Nanobody variants against a Chloroflexota HEAT repeat protein

A helical surface that mixes glycine and alanine with larger nonpolar and charged residues poses an awkward problem: a binder must fit its uneven contours without stranding polar groups away from water. That was the site here, on a HEAT repeat domain-containing protein from Chloroflexota. All structures and binding effects below were predicted by computation, and none was measured.

Target sequence: MRDPLEIWLQRLRDPDSATRRQAIRQIELIGDTRALGALASLFALDPDLEIRKLAQSVGKAIYQAAERRRANERLAAPPSDPRLKRS

Starting nanobody: QVQLVESGGGLVQSGDSLRLSCTASGRTSILQLMGWYRQAPGKRRELVADITRDGSATYADSVKGRFTISRDNTKDTVYLQMNSLKPEDTAVYYCNAADLRSFTTYWGKGTQVTVSS

Modelled complex:
């Protein structure tokens, strides 16, 4: 059984830029950090400027969401008392 | 500011092995991804292999089973062990590193690998 992410990662190498765009959008929906290397490669090397920009924006979003999840796990504190400031 | 320096390239015979090294200096703690690309004359630069800080590796299909990437985070160095070399592997090999927070990438100057038959 194939991992859906692997299908879209393969399509990032498609010669058709519309196919590469679709693959980046699907990777965005999946939101898995395993895609970050492939997105970085597209940003570095893709001949289509719009594909490079999209890869960058999607990659940054995936990375930032993962960082927020990790930060929240490190701050796993009980719900604050309303009388205390909480950010 | 990150600098990457490659070493280990050279001229070898078909079937031989080489080991490439790339050492990063500067703000290396931000480099989540390091790897190797290659460019043969008249061809586009292509990914060969990359590896995350925690050791997860990806390979191009053409090198799977022959090349192994590894990373020593205490030395900020990435290695590419290239076995069973073929003339088709002839290229300039470039080290690449990425800060995935900003999506900024850094390139080395490259090292030539030439495989004669």
């Amino acid at each position: 059984m194939r991992d859906p992410l692997e299908i879209w990662l393969q399509r990032l190498r498609d010669p058709d830029s519309a196919t590469r765009r679709q693959a980046i959008r699907q990777i965005e929906l999946i939101g898995d950090t395993r895609a970050l290397g492939a997105l970085a490669s597209l940003f570095a090397l893709d001949p289509d400027l719009e594909i490079r920009k999209l890869a960058q924006s999607v990659g940054k979003a995936i990375y930032q969401a993962a960082e927020r999840r990790r930060a929240n796990e490190r701050l796993a504190a009980p719900p604050s008392d309303p009388r205390l400031k909480r950010s | 500011q990150v600098q990457l320096v490659e070493s280990g390239g050279g001229l070898v015979q078909s079937g031989d092995s080489l080991r490439l090294s790339c050492t990063a200096s500067g703000r290396t703690s931000i480099l989540q991804l390091m790897g190797w690309y290659r460019q043969a004359p008249g061809k586009r630069r292509e990914l060969v292999a990359d590896i995350t800080r925690d050791g997860s590796a990806t390979y191009a299909d053409s090198v799977k089973g022959r090349f192994t990437i590894s990373r020593d985070n205490t030395k900020d160095t990435v290695y590419l062990q290239m076995n069973s070399l073929k003339p088709e592997d002839t290229a300039v090999y470039y080290c690449n590193a990425a800060d995935l927070r900003s999506f900024t990438t850094y390139w080395g100057k490259g090292t030539q690998v030439t495989v004669s038959s």

Numbering runs sequentially along each chain, without an antibody scheme. Mutations are always in the binder, and each variant was built on and compared with the current lead, initially the starting design.

F103T replaced a CDR3 phenylalanine that lay against target L36, L39, A40, F43, Q56, G59 and K60. Predicted affinity decreased sharply, and no reliable binding pose emerged. Threonine was probably too small and polar to cover this largely nonpolar patch.

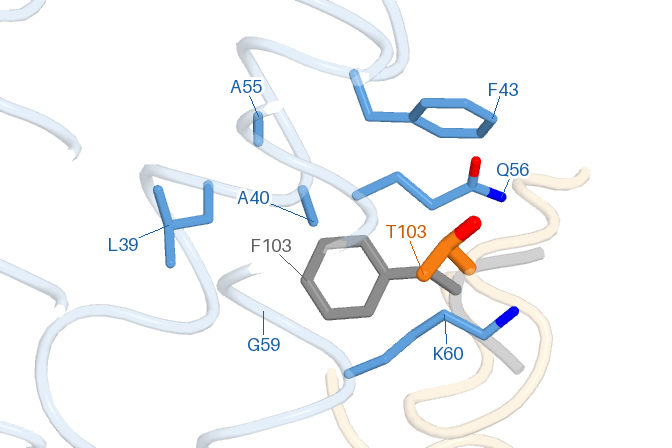
F103T, with the variant overlaid on the earlier pose near target L39, A40, F43 and G59 (old side chain gray, new orange, target residues blue). In every panel, a dashed line is a polar contact in that particular model; the discussion ignores those that don't recur across predictions.

T105M changed a CDR3 threonine with no consistent target contact. A large increase in predicted affinity made this the current lead. Methionine reached target A40, F43 and A44, although binder L33 and W107 lost contacts. Its long, flexible side chain likely buried nonpolar surface that threonine could not reach.

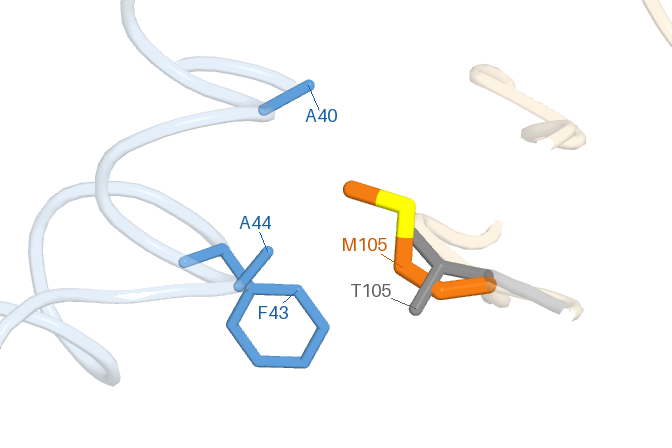
T105M, with the old binder overlaid on the new pose, beside target A40, F43 and A44.

F103L+M105F altered both the ring covering the patch around target G59 and the methionine on target A40, F43 and A44. Predicted affinity decreased steeply. The binder shifted, with L103 on target A40, Q56, G59 and K60, and F105 on target A40, S41 and A44. Neither held target F43, and binder R101 lost a salt bridge to target E67. This variant alone could not separate the two mutations.

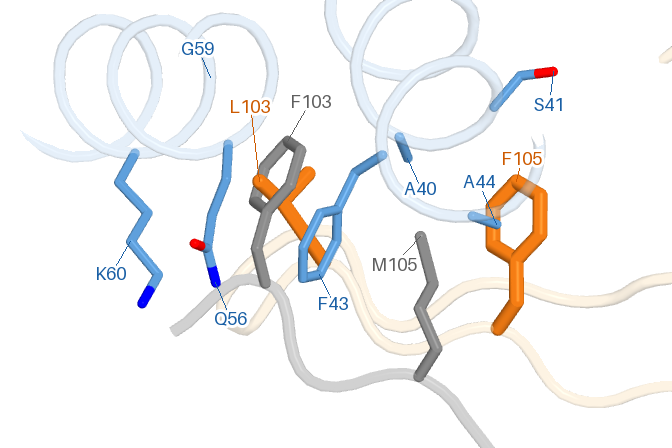
F103L+M105F beside target A40, S41, F43, A44 and G59.

L33S replaced a CDR1 leucine that only grazed target G37 and A40. The result was a large decrease in predicted affinity, with no dependable pose. Such light contacts hardly explain it, though leucine may support the neighboring loops.

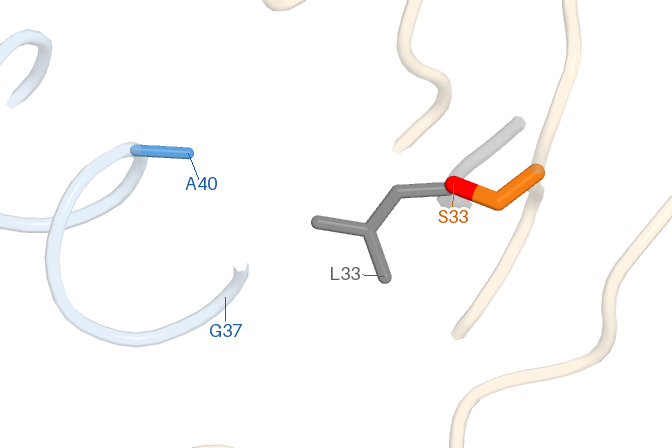
L33S near target G37 and A40.

L100I rearranged a CDR3 side chain resting on target L36 and Y63. Predicted affinity decreased greatly, and the complex could not be modelled with confidence. Since the two residues are equally large, shape probably mattered: isoleucine branches closer to the backbone.

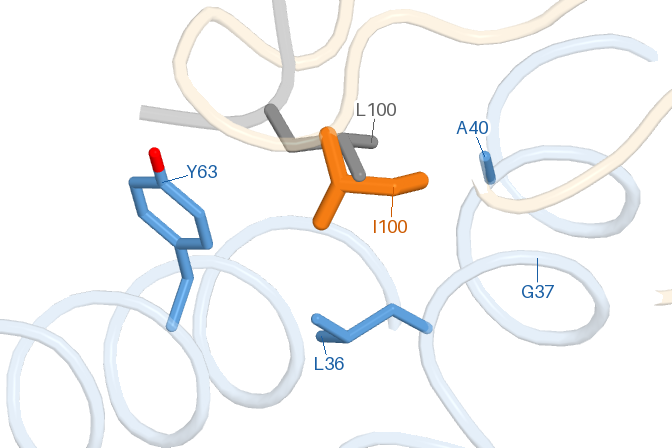
L100I near target L36, G37, A40 and Y63.

R101P removed a CDR3 arginine that leaned on target Y63 and paired with target E67. Predicted affinity decreased markedly. Proline still touched Y63, and binder K64 gained a salt bridge to target E6, but binder Q32 lost its hydrogen bond to Y63 and binder M105 left target F43. These wider changes suggested that proline's constrained backbone distorted the loop.

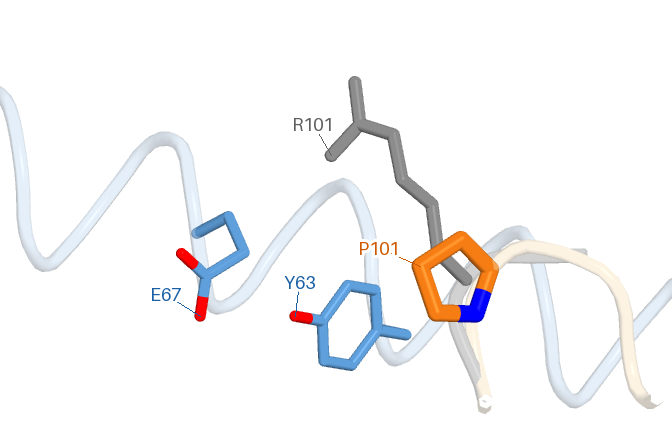
R101P beside target Y63 and E67.

S102Y+M105K changed a serine at the fringe of target Q56 and K60, plus the methionine on target A40, F43 and A44. There was a large decrease in predicted affinity, and no trustworthy pose. Placing a charge on nonpolar surface was a plausible cause, but the tyrosine could also have contributed.

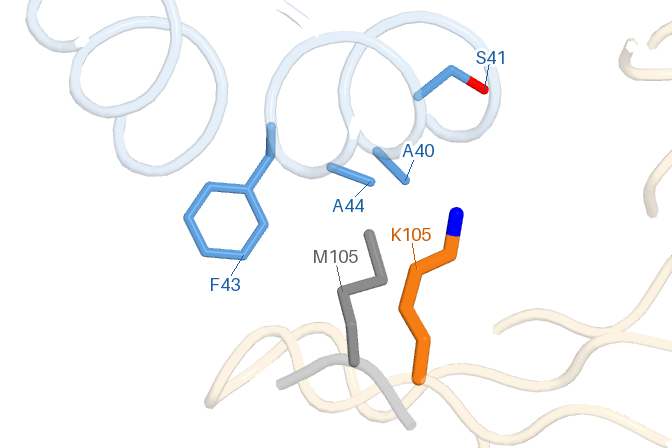
M105K near target A40, S41, F43 and A44.

F103L, now alone, replaced the ring spanning target L36, L39, A40, F43, Q56, G59 and K60. Predicted affinity increased, and this became the current lead. Leucine touched only target A40, Q56 and G59, but the binder shifted, bringing its M105 onto target S41 and its W107 onto target L45. Binder Q32 left target Y63, and the salt bridge to target E67 broke. The new seating may have outweighed these losses. The result also implicated M105F in the earlier pair.

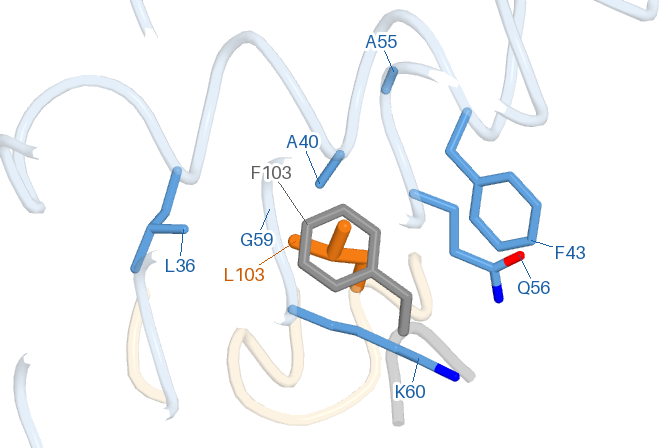
F103L beside target A40, F43, Q56 and G59.

L103W enlarged the leucine lying on target A40, Q56 and G59. Predicted affinity was essentially unchanged, so leucine stayed. Tryptophan added target L39, F43 and K60, and the salt bridge to target E67 returned, while binder contacts with target S41 and L45 were lost. Gains on one side apparently offset losses on the other.

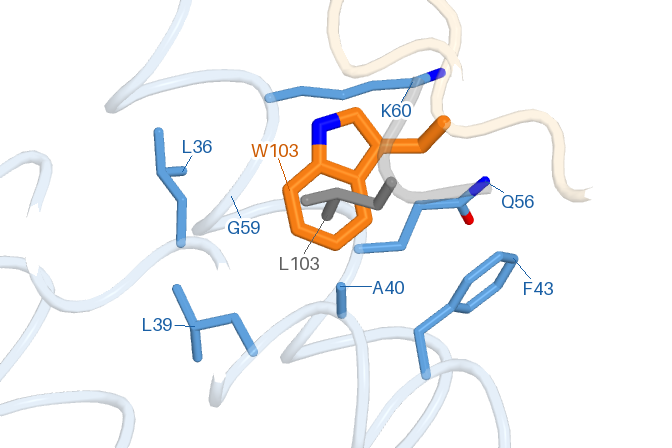
L103W beside target L39, A40, F43, Q56, G59 and K60.

T52Q+L103W combined that same replacement of the leucine with a change to a CDR2 threonine lacking any stable contact. Predicted affinity increased, and both mutations entered the current lead. In a shifted pose, Q52 hydrogen-bonded to the backbone of target T33 and touched target L36, while W103 covered the same patch as in the previous variant. Because tryptophan alone had been neutral, glutamine's longer reach probably made the difference, at least alongside W103.

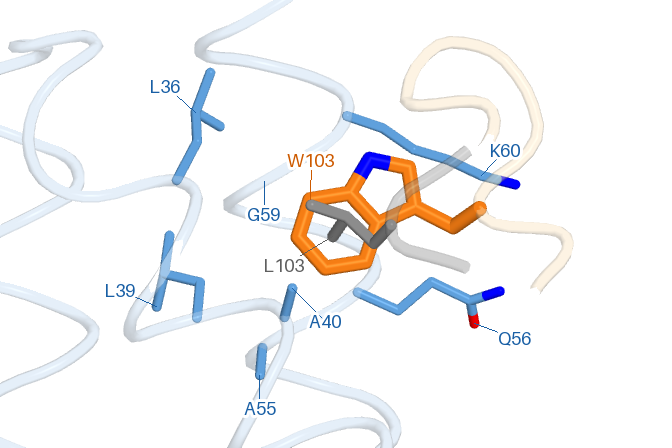
L103W beside target L36, L39, A40, Q56, G59 and K60.

R101S shortened the arginine that contacted target Y63 and formed a salt bridge with target E67. Predicted affinity held about level, and arginine was retained. Serine merely brushed target K60 and Y63. The salt bridge therefore seemed dispensable, as those exposed to water often are, which supported a backbone explanation for R101P.

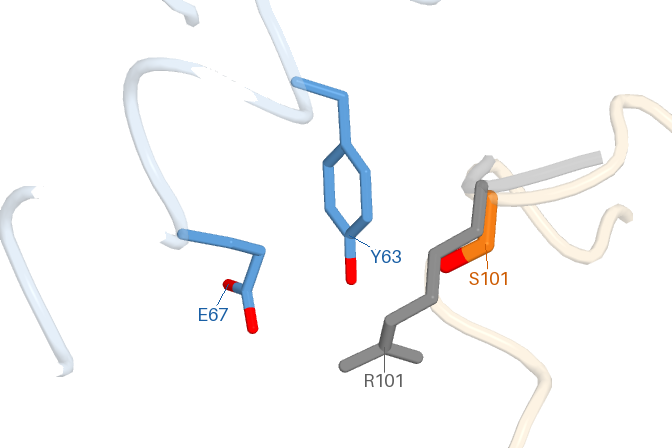
R101S near target Y63 and E67.

Q52R replaced the glutamine bonded to the backbone of target T33 and touching target L36. Predicted affinity decreased. Arginine found no lasting contact, binder L33 and D50 left target G37, and binder Y37 left target A44. A longer, positive side chain may fit poorly here, close to target R34.

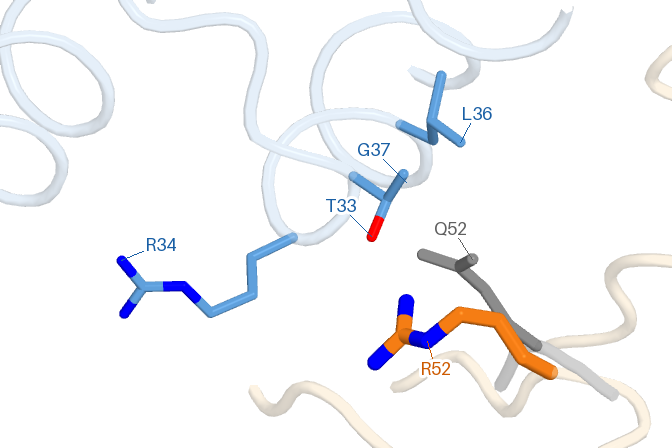
Q52R near target T33, R34, L36 and G37.

Q32T+R101H changed two residues resting on target Y63, the second also paired with target E67. A decrease in predicted affinity followed. Threonine scarcely reached Y63, while histidine kept that contact without the salt bridge. Serine's tolerance at 101 cast suspicion on Q32T, but histidine could have carried its own cost.

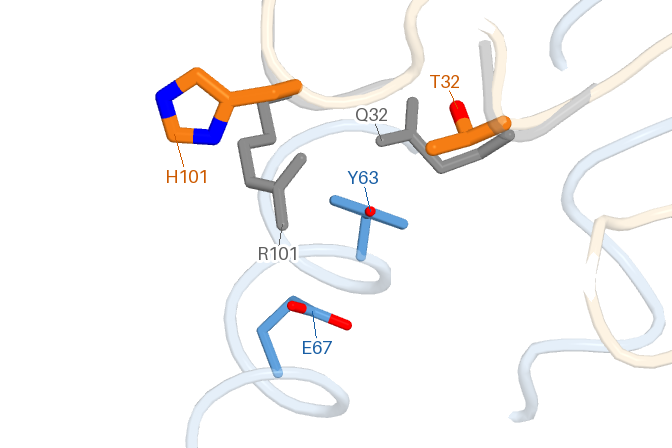
Q32T+R101H beside target Y63 and E67.

D50N+T58I altered an aspartate against target G37 and a threonine skimming target G37 and A38. Predicted affinity increased, giving the current lead both mutations. N50 hydrogen-bonded to the G37 backbone, and I58 settled onto G37 and A38. Glycine leaves the backbone accessible, and an amide can donate a hydrogen bond where a carboxylate cannot. Isoleucine likely added nonpolar cover, though neither mutation was tested alone.

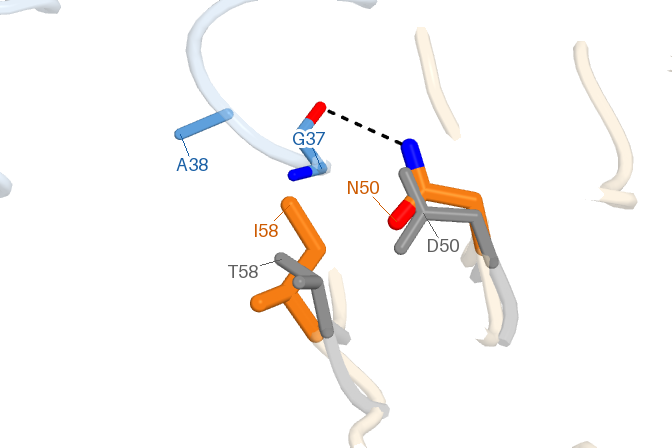
D50N+T58I beside target G37 and A38.

L100P replaced the leucine bridging target L36 and Y63. Predicted affinity decreased. Proline kept only Y63, and binder Q32 lost its hydrogen bond to that tyrosine. Binder L33 traded target G37 for L36. Together with L100I, this suggested a need for leucine's particular reach and shape.

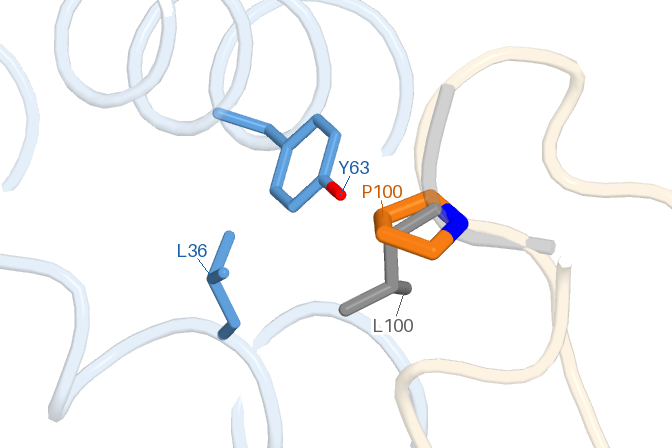
L100P beside target L36 and Y63.

S56P+S102Y changed two peripheral serines, the first grazing target R34 and the second target Q56 and K60. Predicted affinity showed no clear change, and neither mutation was kept. Proline made no persistent contact, tyrosine remained at the margin, and binder Q32 lost its hydrogen bond to target Y63. The apparent tolerance of tyrosine pointed toward M105K as the earlier liability, albeit in a different background.

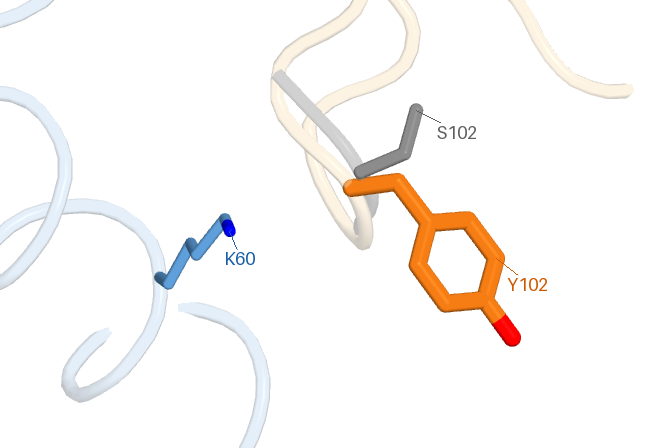
S102Y near target K60.

Q32W+W103Q replaced the glutamine hydrogen-bonded to target Y63 and the tryptophan covering target L39, A40, F43, Q56, G59 and K60. Predicted affinity decreased. W32 touched Y63 without the hydrogen bond, and binder R101 lost its contact there. Q103 bonded to the backbone of target Q56 and touched K60, but abandoned the nonpolar residues. Lost burial would agree with F103T, although the pairing left the cause uncertain.

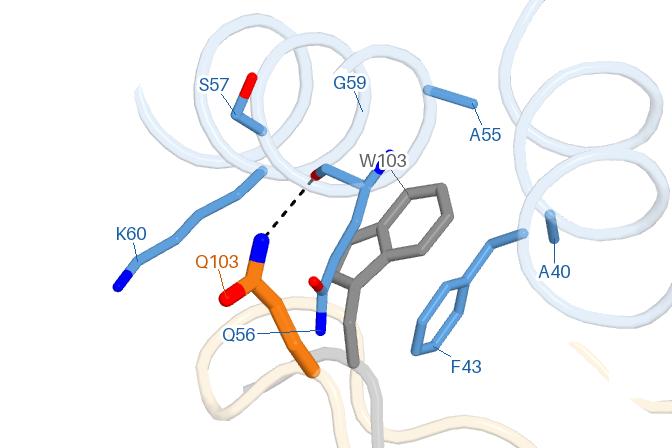
W103Q near target A40, F43, Q56, G59 and K60.

The best design overall carried D50N+T52Q+T58I+F103W+T105M. Its predicted affinity showed a large increase over the start, and its interface was modelled with confidence.

Final nanobody: QVQLVESGGGLVQSGDSLRLSCTASGRTSILQLMGWYRQAPGKRRELVANIQRDGSAIYADSVKGRFTISRDNTKDTVYLQMNSLKPEDTAVYYCNAADLRSWTMYWGKGTQVTVSS

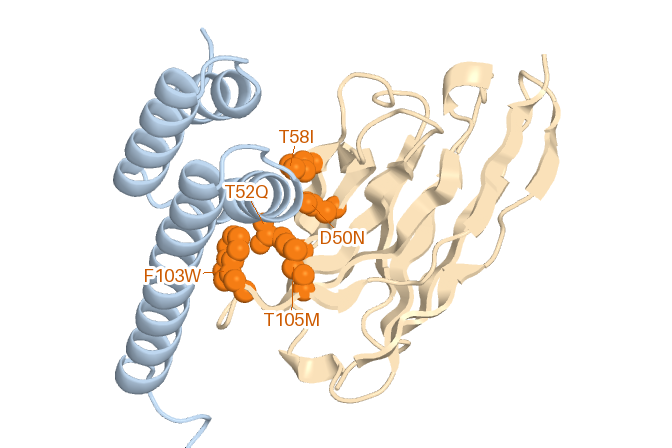
The final complex, with the target pale blue, the binder pale orange and side chains that differ from the start as orange spheres.

For this target, the predictions favor a nonpolar CDR3 core: leucine at 100 against target L36 and Y63, a sizable hydrophobe such as leucine or tryptophan at 103 over target A40 and G59, and methionine at 105 along target A40, F43 and A44. In CDR2 they favor neutral amides at 50 and 52 bonding to the backbone of target G37 and T33, with isoleucine at 58, although 50 and 58 were only tested together. Binder L33 appears worth keeping, as does Q32 on weaker evidence, while framework Y37, R45, L47 and W107 cover target S41, A44 and L45.

The predictions argue against polar residues at binder 33 or 103, arginine at 52, isoleucine at 100, proline at 100 or 101, and probably lysine or phenylalanine at 105. Binder positions 56 and 102 and the salt bridge to target E67 appear to matter little.